A surface that mixes aromatic rings with acids and amides poses an awkward chemical problem: covering the rings also strips water from their polar neighbours. Here that surface is a largely helical face of a toxin from Bacteroidota, possibly one domain of it, and the binder is a nanobody.

Target sequence: MANYKLTNKAVEDLSKIWNNTFEVWSEKQADKYYNELIYNCEEIGENPELGKNYEGISKQLLGMKANRHIIFYRTESENYVEITRILHERMDLKTRIKK

Starting nanobody: QVQLQESGGGLVQAGGSLRLSCAASGNISLLNAMGWYRQAPGKEREFVAGINQGGSTKYADSVKGRFTISRDNAKNTVYLQMNSLKPEDTAVYYCAVVIIVRNTRPPLRRYWGQGTQVTVSS

Folding the sequences together gives this model.
């Protein structure tokens, strides 16, 4: 039902988040937090208007806060969502996204 | 598809040592983490040790100081050096991996080995 895809950079972001959560907390917490992020990606795919406008950073960019991270995305022409980045809320978002 | 090849289990006297290994192969983009779980008869599967992509390690309290996990990234292989073994360590030991598989949803996948028996006799 919900249609979304993750860019290669977004997949790498998820991997880094999982690894960092493992390092700081545990494998169990890494799995839990990863599943929360995936759940939010699915919610975005079903209801893309949930996110906030981040066009000050990049054209047509939307973002939805999920715990301590922001899931960045754009709506595609086929009514699909492309998840472009998943970044910690305290990161320098402009620098990380301008690529 | 991902394949896990476990080895190194067996029968050993209390106080002895064993070294388990697990090699991962197949459709793998990135080995995010590798580790070991164990399950004794009548008990739930429990975490033993894990090592992530960056080499950070975690251990269950019951094995700290006796077990050492390491990985060889060139061979996609994880090792568990088990020293000072106790009868309470008797269990089936399962290799587990967390990998990235691109072009799937979700991209992170967990795979389990078939298990290898470790028996520690008194």
């Amino acid at each position: 039902m919900a249609n979304y895809k993750l860019t290669n950079k977004a997949v790498e972001d998820l991997s880094k988040i999982w690894n960092n959560t493992f390092e700081v907390w545990s494998e169990k917490q890494a799995d839990k937090y990863y599943n929360e992020l995936i759940y939010n990606c699915e919610e975005i795919g079903e209801n893309p208007e949930l996110g906030k406008n981040y066009e000050g950073i990049s054209k047509q960019l939307l973002g939805m806060k999920a715990n301590r991270h922001i899931i960045f995305y754009r709506t595609e022409s086929e009514n699909y969502v492309e998840i472009t980045r998943i970044l910690h809320e305290r990161m320098d978002l402009k620098t990380r996204i301008k690529k | 598809q991902v394949q896990l090849q476990e080895s190194g289990g067996g029968l050993v006297q209390a106080g002895g040592s064993l070294r388990l290994s697990c090699a991962a192969s197949g459709n793998i983009s990135l080995l995010n983490a590798m580790g070991w779980y164990r399950q004794a008869p009548g008990k739930e599967r429990e975490f033993v040790a894990g090592i992530n992509q960056g080499g950070s390690t975690k251990y269950a309290d019951s094995v700290k100081g006796r077990f050492t996990i390491s990985r060889d990234n060139a061979k996609n292989t994880v090792y568990l050096q088990m020293n000072s073994l106790k009868p309470e360590d008797t269990a089936v030991y399962y290799c587990a991996v967390v990998i990235i598989v691109r072009n799937t949803r979700p991209p992170l996948r967990r795979y389990w080995g078939q298990g290898t028996q470790v028996t520690v006799s008194s």

All structures and binding outcomes here are computed, and none comes from an experiment. Residues are numbered sequentially along each chain, without an antibody scheme. Every substitution is in the binder, and each trial is compared with the parent sequence, the best design so far.

Does K58F reduce the binder's hold on the target?

Result: Yes, the predicted hold is greatly reduced. Lys58 in the binder's CDR2 lies against target Phe22 and Glu23 and hydrogen-bonds to the Glu23 backbone. Phenylalanine cannot donate that bond, and the variant has no reliable placement on the target.

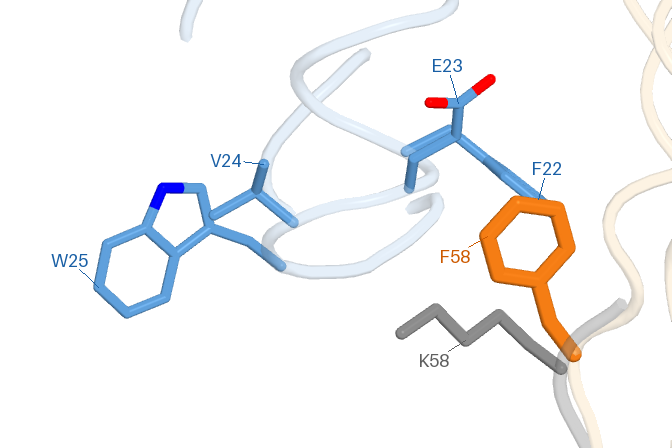
K58F overlaid on the parent's pose, with the old side chain gray, the new one orange, and target Phe22, Glu23, Val24 and Trp25 blue. In every panel, a dashed line is a polar contact in that particular model; the text counts only contacts that most of the models share.

Is binding preserved, improved or reduced following L108D?

Result: Sharply reduced, by prediction. CDR3's Leu108 touches target Trp18 and Tyr34, with a backbone hydrogen bond to Tyr34. Aspartate keeps none of this, probably because a charge is poorly suited to the aromatic patch.

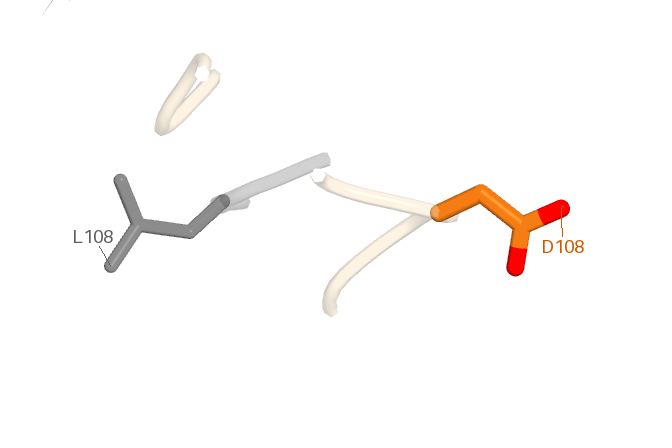
L108D, with the old binder overlaid on the new pose.

Does R102S make the binder stick better?

Result: No, predicted binding is worse. Serine keeps this CDR3 position's hydrogen bond to target Asn8 but loses the salt bridge to Glu12, which may matter in this parent sequence.

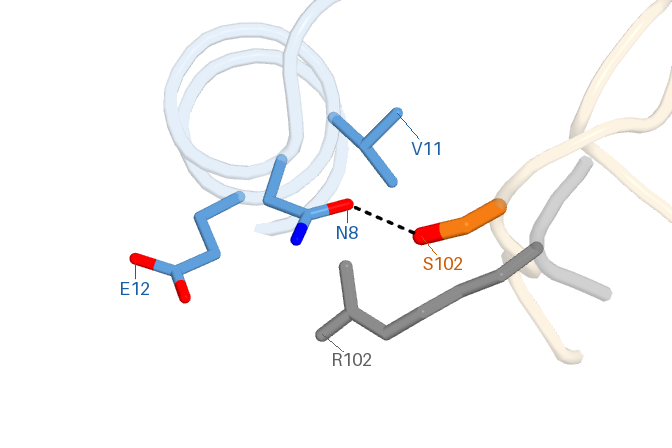
R102S beside target Asn8, Val11 and Glu12.

Does I100Q loosen the hold?

Result: No, the computed hold is about the same. Glutamine maintains the CDR3 contact with target Ser15 and adds a hydrogen bond to Tyr34, perhaps only repaying the cost of shedding water. Binder Ile100 stays.

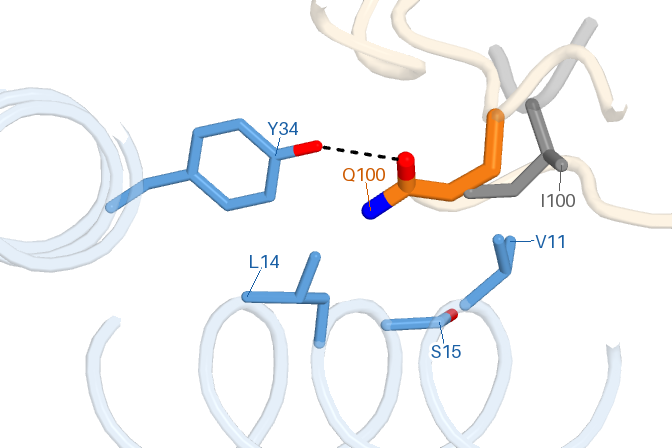
I100Q with target Val11, Leu14, Ser15 and Tyr34.

How does binding fare after R102V + R105G + R110Y?

Result: It is predicted to fall steeply. In CDR3, Val102 trades polar bonds for contact with target Val11, and Gly105 lets go of target Tyr4. Binder Tyr110 replaces salt bridges to target Glu27 and Asp31 with hydrogen bonds. No single substitution can be blamed.

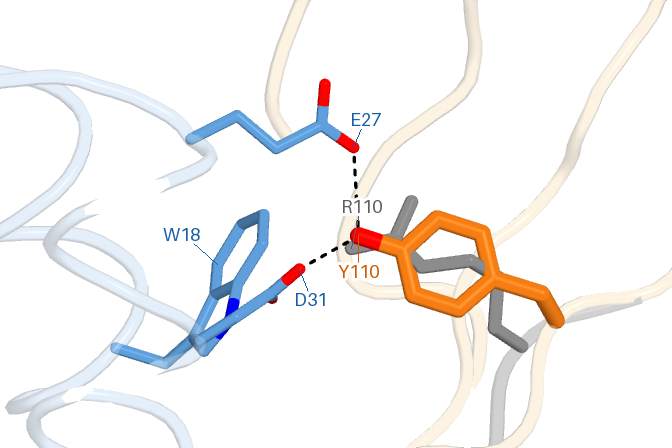
R110Y near target Trp18, Glu27 and Asp31.

Does K58S improve binding?

Result: No, modelled binding worsens. Serine still touches target Phe22 but loses both the packing and the hydrogen bond with Glu23, suggesting that lysine's reach matters.

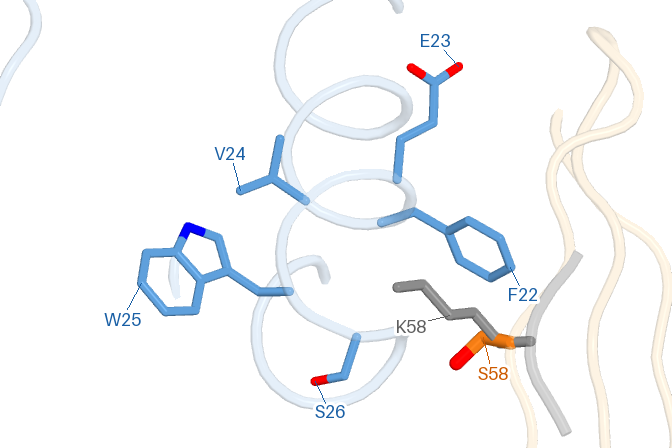
K58S alongside target residues Phe22 to Ser26.

Does K58L weaken the grip?

Result: Yes, the predicted grip is far weaker, and no dependable bound arrangement emerges. With aromatic, small polar and aliphatic replacements all losing, this position seems to need both lysine's length and its charged, hydrogen-bonding tip.

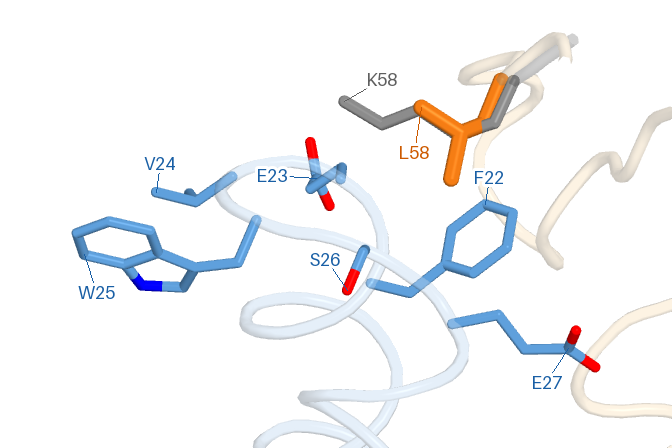
K58L alongside target residues Phe22 to Glu27.

Is binding preserved, improved or reduced with N32D + G50E + L108Y?

Result: Greatly reduced in the prediction. In the parent sequence, CDR1's Asn32 meets target Ser15, Trp18 and Asn19, while CDR2's Gly50 grazes target Phe22. The variant adds two acids and enlarges binder Leu108, but its placement is too uncertain to show which change hurts.

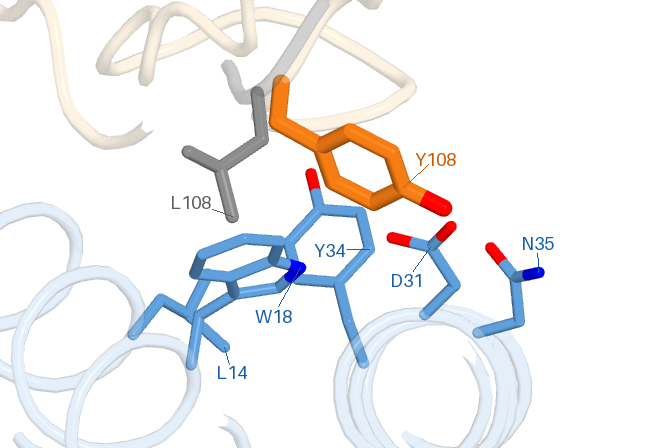
L108Y overlaid on the parent's pose, near target Trp18, Asp31 and Tyr34.

Does G54R + P106G + R110Y make the binder stick better?

Result: Yes, predicted binding improves. In CDR2, where glycine made no lasting contact, Arg54 hydrogen-bonds to target Asn20 and forms a salt bridge with Glu23. In CDR3, Gly106 gains a backbone hydrogen bond to target Tyr34, which proline only brushed. Binder Tyr110 swaps salt bridges for packing and hydrogen bonds with target Glu27 and Asp31. The credit cannot be divided, and all three enter the parent sequence.

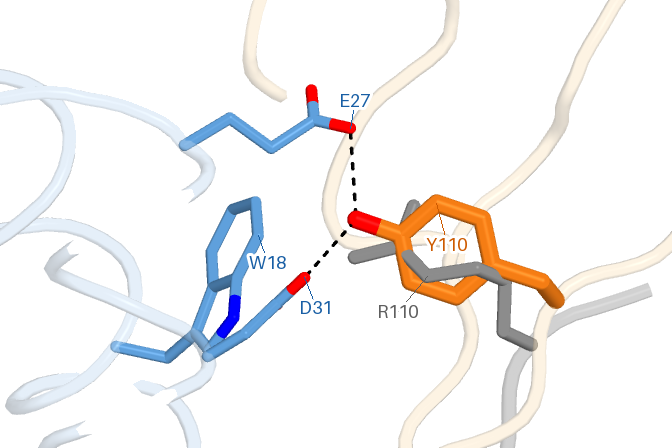
R110Y with target Trp18, Glu27 and Asp31.

Does R105W reduce the hold?

Result: Yes, the computed hold is reduced. Binder Arg105 rests on target Ala2 and Tyr4 and hydrogen-bonds to both backbones. Tryptophan keeps the packing and a backbone bond to Tyr4 but loses the Ala2 bond. Its rigid bulk may sit awkwardly here.

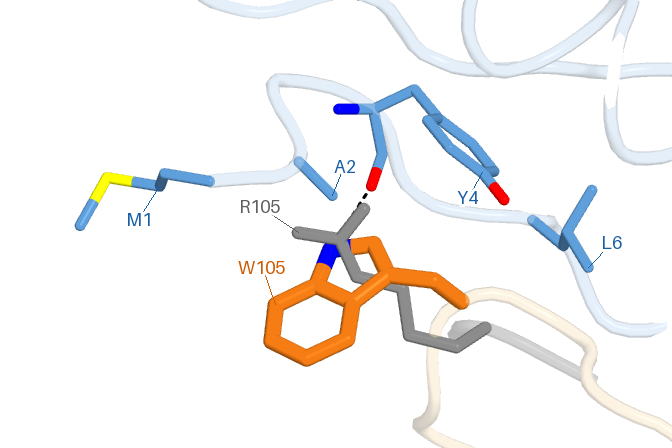
R105W beside target Met1, Ala2, Tyr4 and Leu6.

What happens to binding following N52V?

Result: It is predicted to decline. CDR2's Asn52 touches target Phe22 and hydrogen-bonds to Glu23. Valine lies against target Asn19 and Phe22 but cannot make that bond, so a polar group appears useful here.

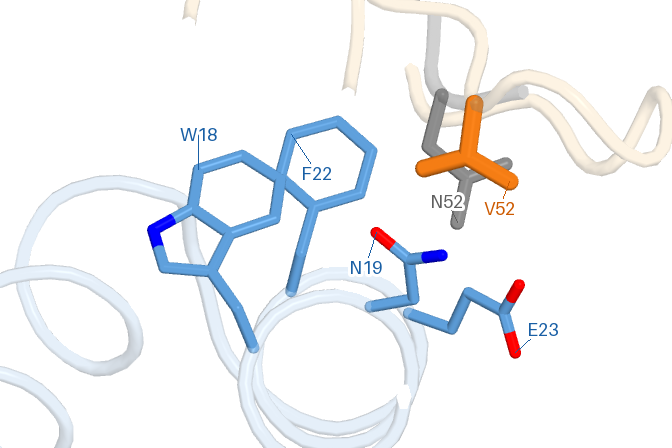
N52V among target Trp18, Asn19, Phe22 and Glu23.

Does V98G strengthen binding?

Result: No, modelled binding is much worse. CDR3's Val98 sits against target Trp18, and glycine removes that contact, probably leaving a gap. The loop also loses backbone hydrogen bonds to target Leu6 and Tyr34.

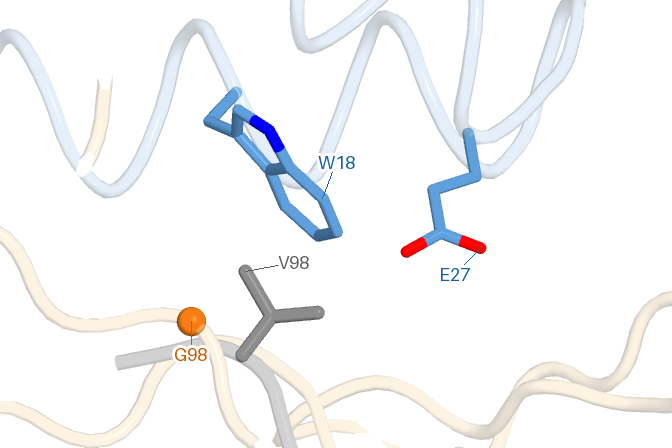
V98G near target Trp18 and Glu27.

Does N32L loosen the grip?

Result: No, the predicted grip becomes firmer. Leucine gives up asparagine's hydrogen bonds to target Ser15 and nestles against both Ser15 and Trp18, while binder Leu30 and Ile100 gain contact with target Val11. A nonpolar side chain is plausibly cheaper to bury beside tryptophan. N32L joins the parent sequence.

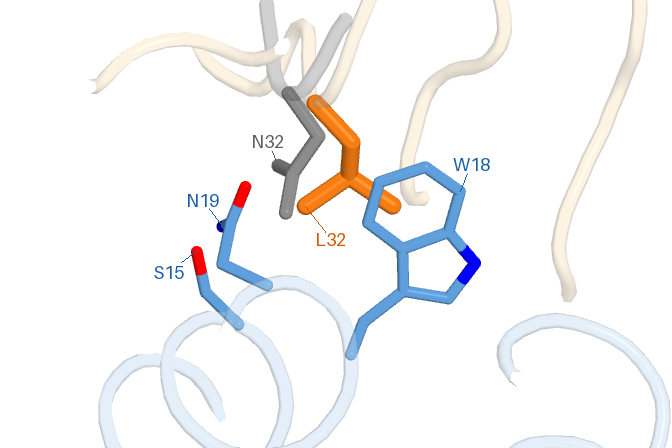
N32L with target Ser15, Trp18 and Asn19.

Is binding preserved, improved or reduced after N52S + G106S + Y110G?

Result: Heavily reduced, by prediction. The substitutions shorten the side chain bonded to target Asn19 and Glu23, alter the glycine bonded to target Tyr34, and delete the ring against target Glu27 and Asp31. No trustworthy complex emerges, and their effects cannot be separated.

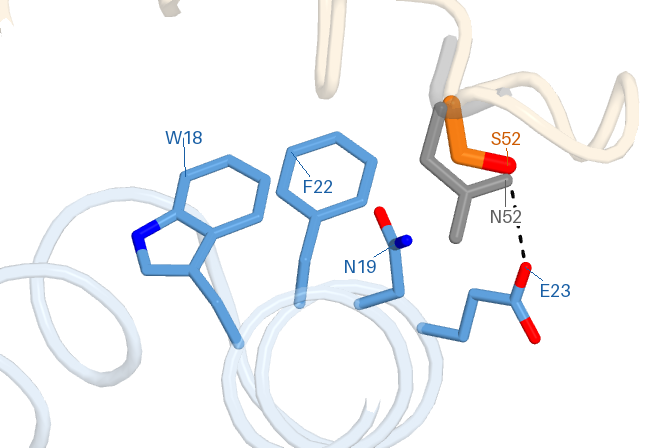
N52S near target Trp18, Asn19, Phe22 and Glu23.

Does R102V help the binder stick?

Result: No, predicted binding stays roughly where it was. In this parent sequence Arg102 has no stable target contact, and valine makes none either. Unlike in the R102S trial, there is no salt bridge to lose, which may explain the difference. The arginine stays.

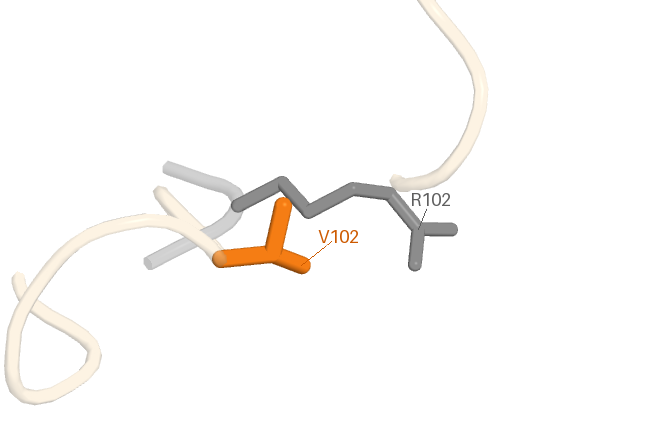
A close-up of R102V in the binder.

Does R105G weaken the hold?

Result: No, the computed hold becomes firmer. Glycine sheds arginine's bond to target Ala2 and its packing against Tyr4, but retains the backbone hydrogen bond to Tyr4. Binder Arg102 now bonds to target Asn8 and the Leu6 backbone, while binder Thr104 loses its contacts with target Lys5 and Leu6. Added flexibility may let CDR3 settle differently. R105G, earlier part of a losing trio, is carried forward.

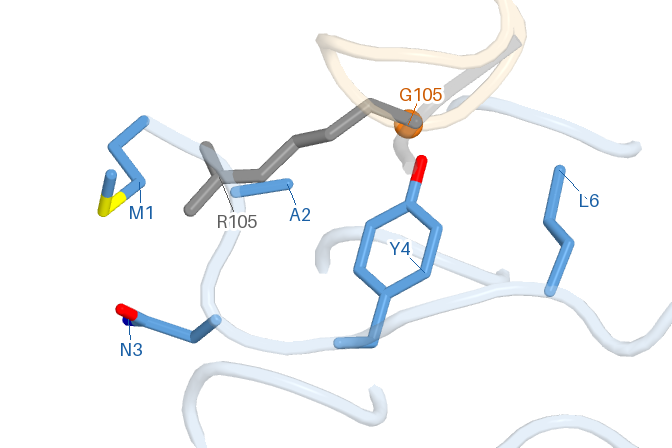
R105G beside target Ala2, Asn3, Tyr4 and Leu6.

How does binding respond to R54Y + R102L + G105R?

Result: It is predicted to drop. Binder Tyr54 touches target Asn19 but forfeits the bonds to Asn20 and Glu23. Binder Leu102 loses arginine's contacts with target Leu6, Asn8 and Val11. Restoring binder Arg105 recovers packing against target Tyr4 yet reverses a favorable substitution, so any of the three could contribute.

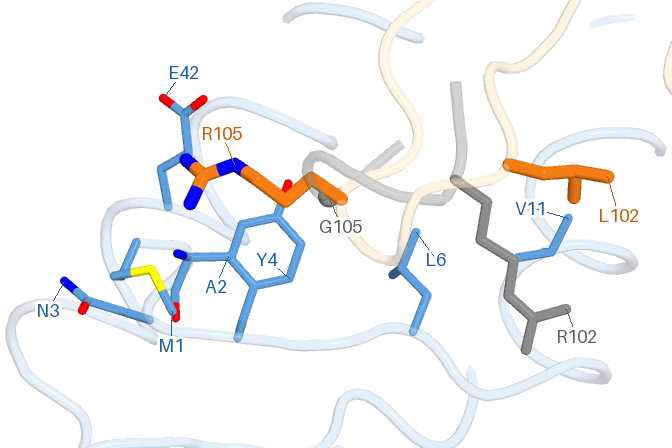
G105R and R102L with target Ala2, Tyr4, Leu6 and Val11.

Does L32E make the binder stick better?

Result: No, predicted binding is far worse. Glutamate still touches target Ser15 and Trp18 and even adds hydrogen bonds to Ser15 and Asn19, though binder Leu30 leaves target Val11. The contacts hardly explain so large a loss, but burying a charge beside tryptophan might.

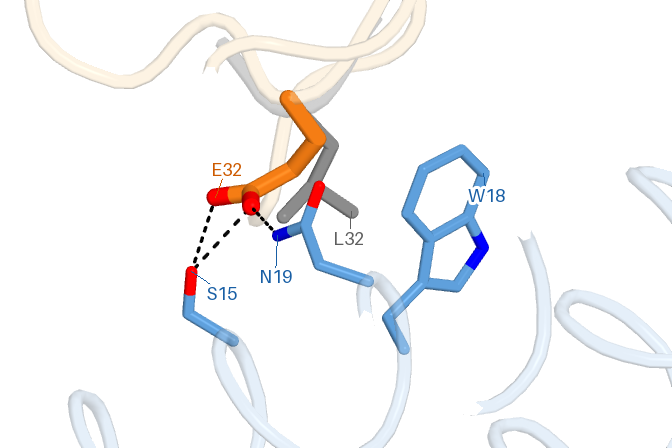
L32E with target Ser15, Trp18 and Asn19.

The best design overall carries N32L + G54R + R105G + P106G + R110Y. It is predicted to bind far better than the starting nanobody, with a confidently modelled interface.

Final sequence: QVQLQESGGGLVQAGGSLRLSCAASGNISLLLAMGWYRQAPGKEREFVAGINQRGSTKYADSVKGRFTISRDNAKNTVYLQMNSLKPEDTAVYYCAVVIIVRNTGGPLRYYWGQGTQVTVSS

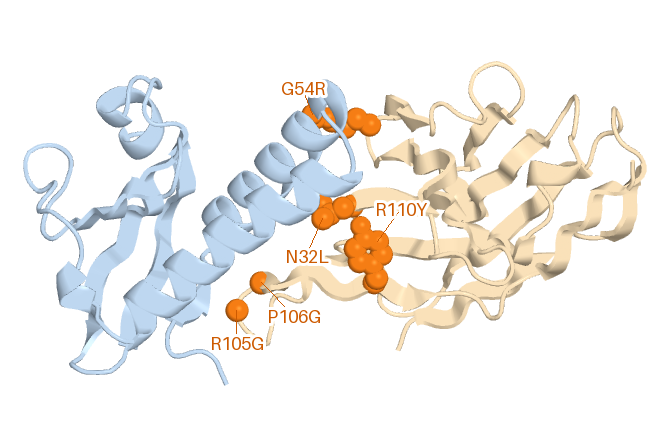
The final complex, with the target pale blue, the binder pale orange and side chains that differ from the start as orange spheres.

The predictions favor nonpolar cover for target Trp18 and Tyr34, supplied by binder Leu32, Val98 and Leu108. Around target Asn19, Asn20, Phe22 and Glu23, they favor hydrogen-bond donors: binder Lys58 and Asn52, and probably Arg54. Binder Tyr110 meets target Glu27 and Asp31, although its benefit is seen only together with Arg54 and Gly106.

Near the target's N terminus, glycine is preferred over arginine or tryptophan at binder position 105, where a backbone bond seems sufficient. Binder position 100 tolerates glutamine, and the value of Arg102 appears to depend on the surrounding loop. The changes to avoid in the binder are acids at 32 or 108, removing the side chain at 98, valine at 52, and trading Lys58 for a short or nonpolar residue.